# Editing a minibinder against the MSS4 homolog

The target is the guanine nucleotide exchange factor MSS4 homolog from Tetranychidae.

Target sequence: MEQAAQSDVVQFNESKIICKKCSCLILRPKQAKFIEKKIELPVVATRKDEDCVKEVLNNHLLVESIYTYENMGFSNTVEGVKYLVCAECEYGPVGCMNNNEKTSFLSLDRVIQEKE

Starting binder, the first template: GSSSSSSLFVFLTINKKKWEKEGLSESMQEVFVAFVIGDFERVRELLRRDISKEELRKYFKLFFGDDVAELFDEVFE

Every structure and binding outcome here comes from computation, not experiment.

## The N-terminal loop and the strand

What happens when the binder's N-terminal loop takes the edit Phe9→Tyr?

The mutant ranks level with the template and is not kept. Like phenylalanine, tyrosine rests against target Asn76 and hydrogen-bonds to it through the backbone. Binder Ser7 gains a backbone hydrogen bond to Asn76 and binder Phe11 meets target Ser75, with no evident benefit.

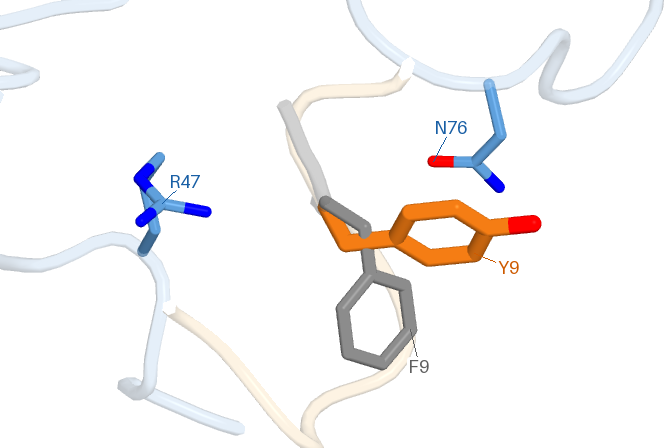
Phe9→Tyr near target Arg47 and Asn76, with the old side chain gray, the new one orange and target residues blue. Throughout, dashed lines are the polar contacts of just the one model drawn; the text counts only contacts that most of the models share.

How do Ser5→Pro and Phe9→Trp fare together in that loop?

The prediction hardly moves, so the template stays. Pro5 reaches target Cys52, whereas serine had no stable partner. Trp9 keeps the backbone bonds to target Asn76 but no longer lies against it, and the binder's helices lose some packing with target Ile66 and Tyr67. Gains and losses may cancel.

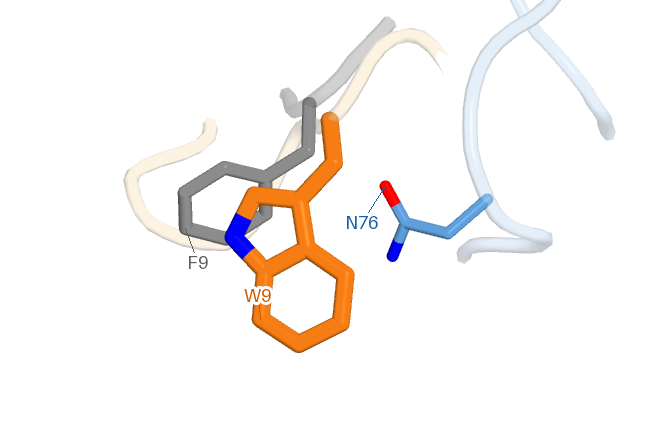
Phe9→Trp beside target Asn76.

What do Thr13→Val and Asn15→Gln do in the binder's strand?

They make no clear difference in silico and are dropped. Val13 gives up threonine's close fit against target Gly73 and Ala87, while the longer Gln15 takes over the Ala87 contact. Binder Leu8 and Ile14 also meet target Val78 and Tyr69, respectively, but overall the packing seems merely redistributed.

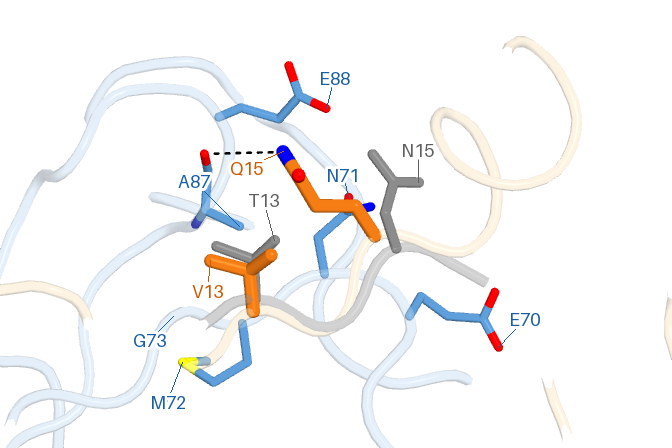
Thr13→Val and Asn15→Gln near target Glu70, Met72, Gly73, Ala87 and Glu88.

What about Phe9→Lys in the loop with Ile14→Gln in the strand?

This mutant underperforms in silico and is set aside. It cannot be placed reliably on the target, so its contacts are unknown. In the template, Phe9 lies against target Asn76, and Ile14 nestles against target Ile66 and Phe74 while its backbone bonds to Met72. A polar amide plausibly suits that hydrophobic patch poorly, though the pair does not separate the two edits.

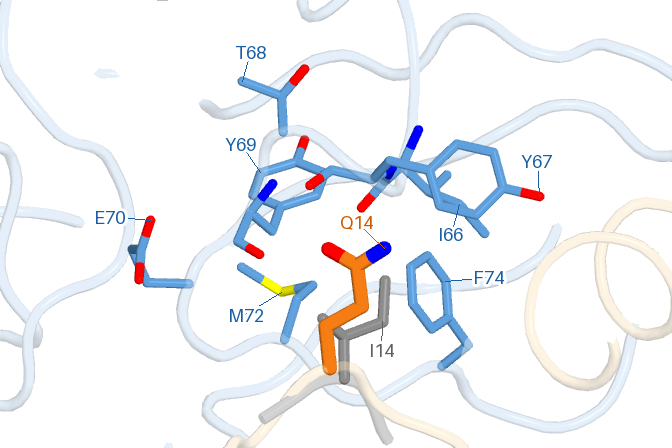
Ile14→Gln with target residues including Ile66, Tyr69, Met72 and Phe74.

## The second helix and the loop after it

How does Gly38→Glu, just past the binder's second helix, compare?

It is predicted to strengthen binding, and the mutant becomes the template. Glycine only grazes target Asn100, whereas glutamate forms a salt bridge with target Lys82. The gain need not come from charge: placing a polar side chain here, or replacing a flexible glycine, could be enough.

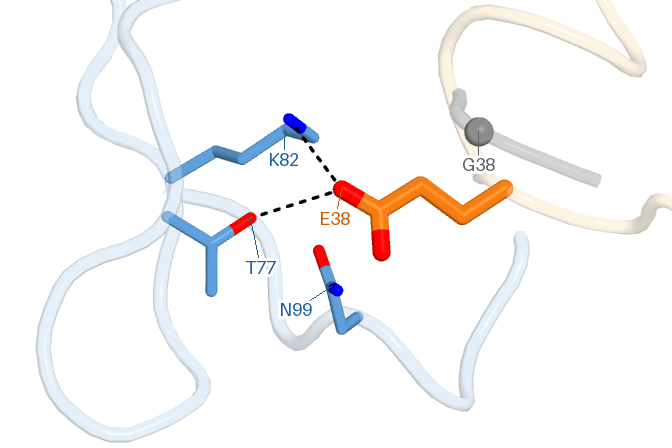
Gly38→Glu near target Thr77, Lys82 and Asn99.

What follows from shortening that side chain with Glu38→Asp?

The two rank about equally, and Glu38 stays. Aspartate is a methylene shorter but still pairs with target Lys82, whose long, flexible side chain can probably accommodate either acid.

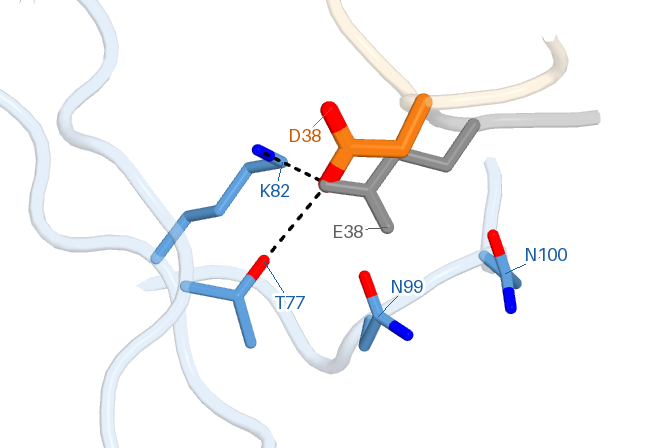
Glu38→Asp near target Thr77, Lys82, Asn99 and Asn100.

Where does Glu30→His, within the second helix, rank?

It ties with the template, which is retained. Glutamate only brushes target Tyr67, while the histidine ring settles against it. Binder Gln29 and Val33 already cover that tyrosine, so another neighbour may add little.

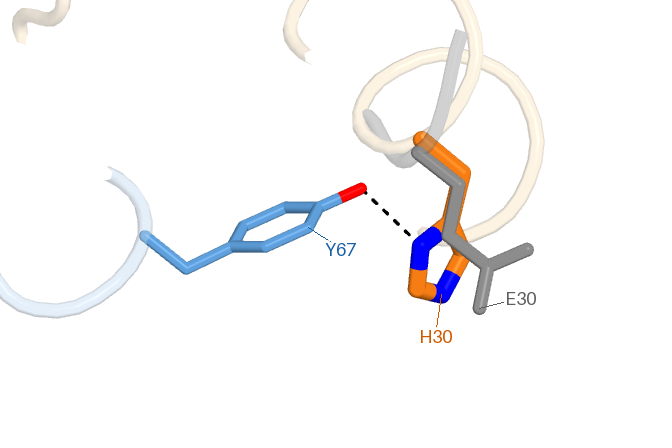
Glu30→His beside target Tyr67.

## Around target Asn76, Tyr67 and Lys82

What is the effect of Ser7→Glu in the N-terminal loop?

Predicted binding is essentially unchanged, and Ser7 remains. Both residues hydrogen-bond to target Asn76 through the backbone, an interaction that needs no particular side chain.

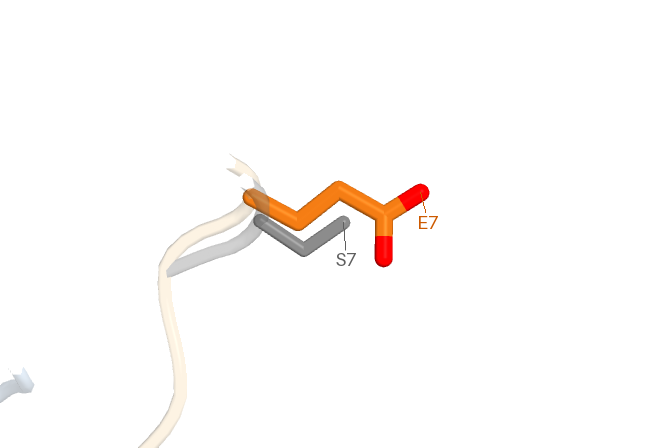
Ser7→Glu, with no target residue near enough to draw.

How does the loop edit Phe9→Leu combine with Gln29→Asn in the second helix?

The pair comes out even and is not adopted. Leu9 retains the backbone bonds to target Asn76 without the ring's packing, and the shorter Asn29 still touches and hydrogen-bonds to target Tyr67. Binder Lys16 loses its salt bridge to target Glu70, and binder Ile37 parts from target Ile66, at no apparent net cost.

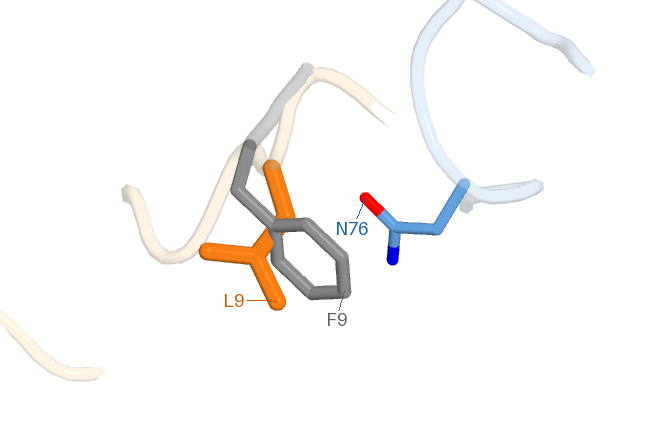
Phe9→Leu beside target Asn76.

What does Lys16→Tyr do in the binder's first helix?

It is predicted to weaken binding, so lysine stays. Lys16 lies against target Tyr67 and Glu70, hydrogen-bonds to the backbone of each, and pairs with the charge of Glu70. The mutant has no dependable modelled position. Since the previous mutant tolerates losing that salt bridge, the likelier problem is a bulky ring replacing a slender, flexible chain.

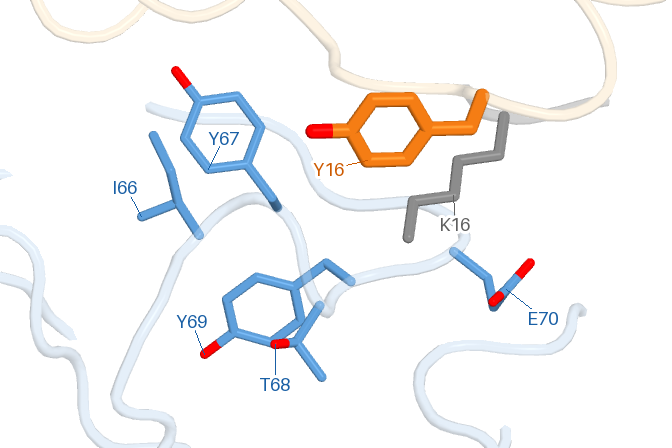
Lys16→Tyr along target Ile66 through Glu70.

What if Glu38→Gln removes the charge after the second helix?

The ranking barely shifts, and the template keeps Glu38. Glutamine loses the salt bridge and makes only glancing contact with target Lys82 and Asn100. The charge pair therefore seems dispensable, and the earlier gain may owe more to replacing glycine.

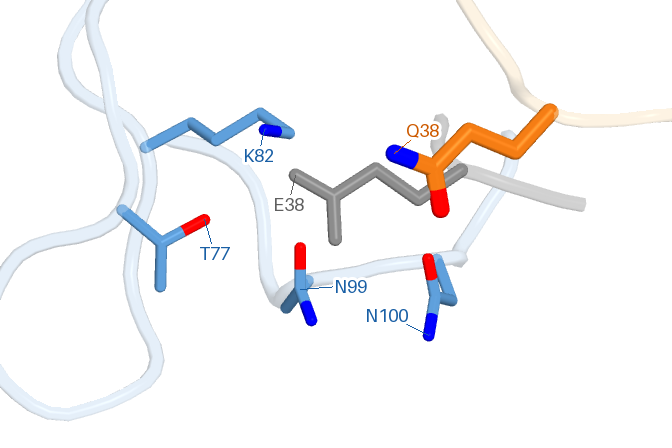
Glu38→Gln near target Thr77, Lys82, Asn99 and Asn100.

How does the N-terminal loop respond to Phe9→Pro?

The mutant is on a par with the template in silico and is not carried forward. Proline, which has no backbone NH, loses the hydrogen bonds to target Asn76 and only skims it and Ser75. Either those bonds contribute little or proline's rigidity makes up for them.

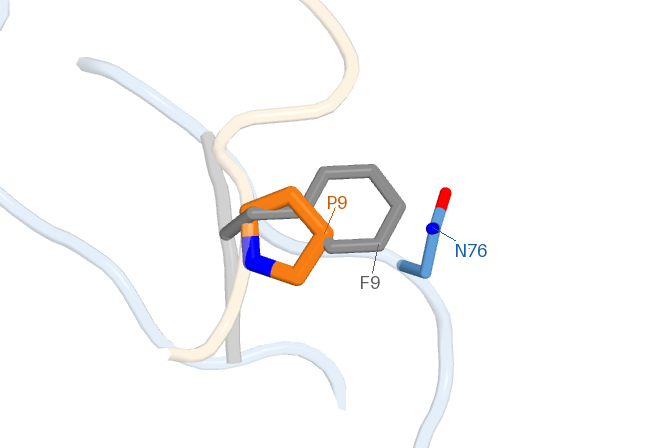
Phe9→Pro beside target Asn76.

## The loop, strand and helix along the target's strands

What comes of pairing Ser3→Phe with Phe9→Tyr in the N-terminal loop?

This mutant comes out ahead in the prediction, and both edits enter the template. Ser3 has no lasting contact, but Phe3 lays its ring against target Pro42 and Tyr83, natural partners for an aromatic group. Tyr9 preserves the contacts with target Asn76. Because Phe9→Tyr alone is neutral in the starting binder, Phe3 probably supplies the gain, although it is not tested alone.

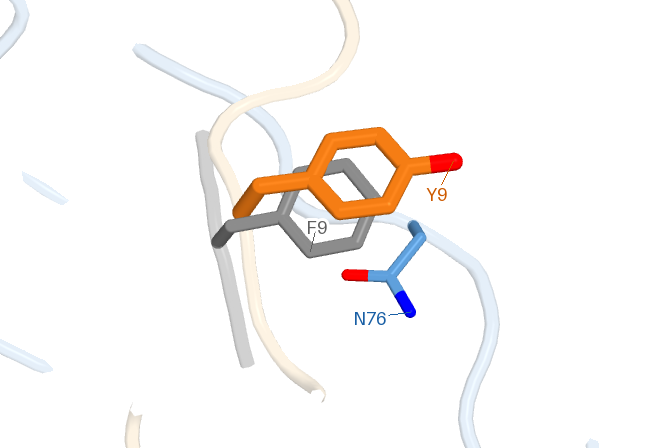
Phe9→Tyr beside target Asn76.

What happens with Ile14→Lys in the strand?

The mutant ranks far worse and is discarded. Ile14 sits among target Ile66, Tyr69 and Phe74, with its backbone bonded to Met72, while the lysine version yields no trustworthy arrangement on the target. Burying a charge among those side chains is probably costly, a reading that also fits the setback of the mutant carrying polar Gln14.

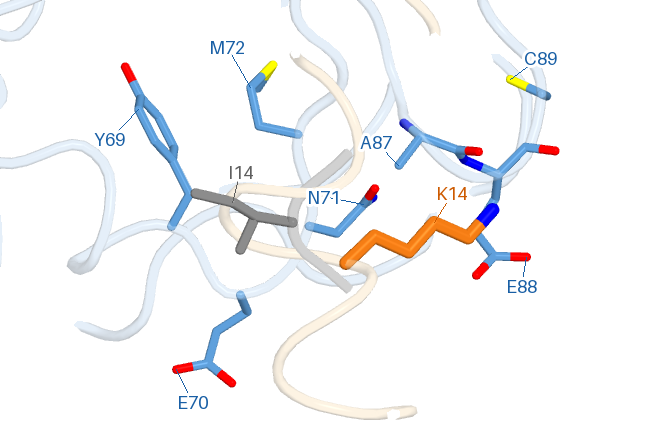
Ile14→Lys, overlaid on the template's pose, with target residues including Tyr69, Glu70, Met72 and Glu88.

How does Tyr9→Gly fare in the loop?

It comes out behind in the prediction, so Tyr9 stays. Glycine loses both the packing and the backbone bonds with target Asn76. Proline loses these too without penalty, on an earlier template, so contacts alone do not explain the result. Glycine may leave the loop too mobile.

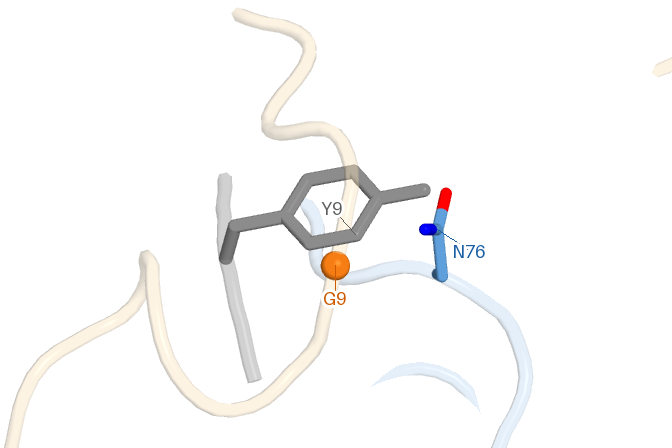
Tyr9→Gly beside target Asn76.

What does Val36→Ile do in the second helix?

It outperforms the template in silico by a wide margin and is kept. Like valine, isoleucine presses against target Ile66 and Phe74, and its backbone now hydrogen-bonds to target Lys82. Binder Phe3 also gains contact with target Pro93. The extra carbon may fill the hydrophobic patch more snugly and subtly reseat the binder.

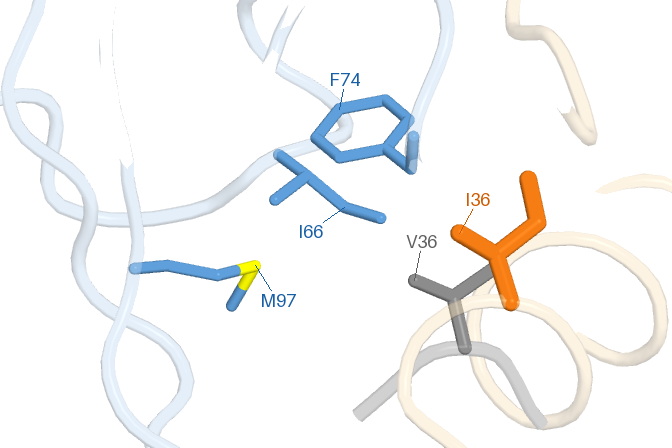
Val36→Ile near target Ile66, Phe74 and Met97.

## The whole interface

The best design carries Ser3→Phe, Phe9→Tyr, Val36→Ile and Gly38→Glu. It ranks far better than the starting binder, and its interface is predicted with confidence.

Final sequence: GSFSSSSLYVFLTINKKKWEKEGLSESMQEVFVAFIIEDFERVRELLRRDISKEELRKYFKLFFGDDVAELFDEVFE

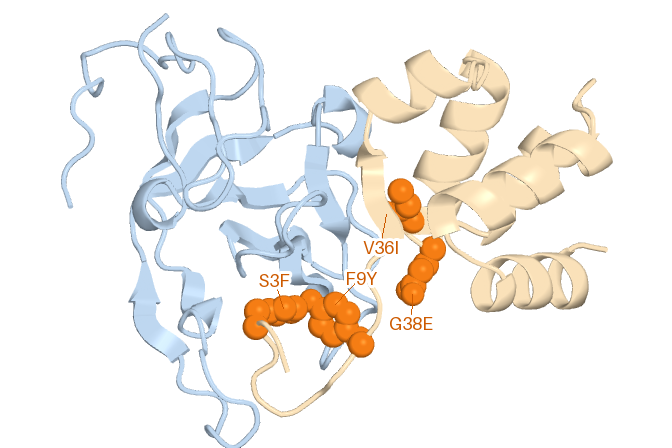
The final complex, with the target pale blue, the binder pale orange and side chains that differ from the start as orange spheres.

The predictions favor a hydrophobic centre, with binder Ile14 and Ile36 against target Ile66 and Phe74, flanked by binder Val33 and Ile37. The backbones of binder Leu12 and Ile14 pair with target Phe74 and Met72. Nearby, target Tyr67 and Glu70 are suited by lysine at binder position 16, and Tyr67 accepts either amide side chain at 29.

At the binder's edges, the predictions favor an aromatic ring at position 3, reaching target Tyr83 and Pro93, and a polar side chain at 38, acidic or neutral, near target Lys82. Position 9 accepts aromatic residues, leucine or proline. The choices they disfavor are glycine at 9 or 38, tyrosine at 16 and, above all, lysine at 14, where other polar side chains are probably also best avoided.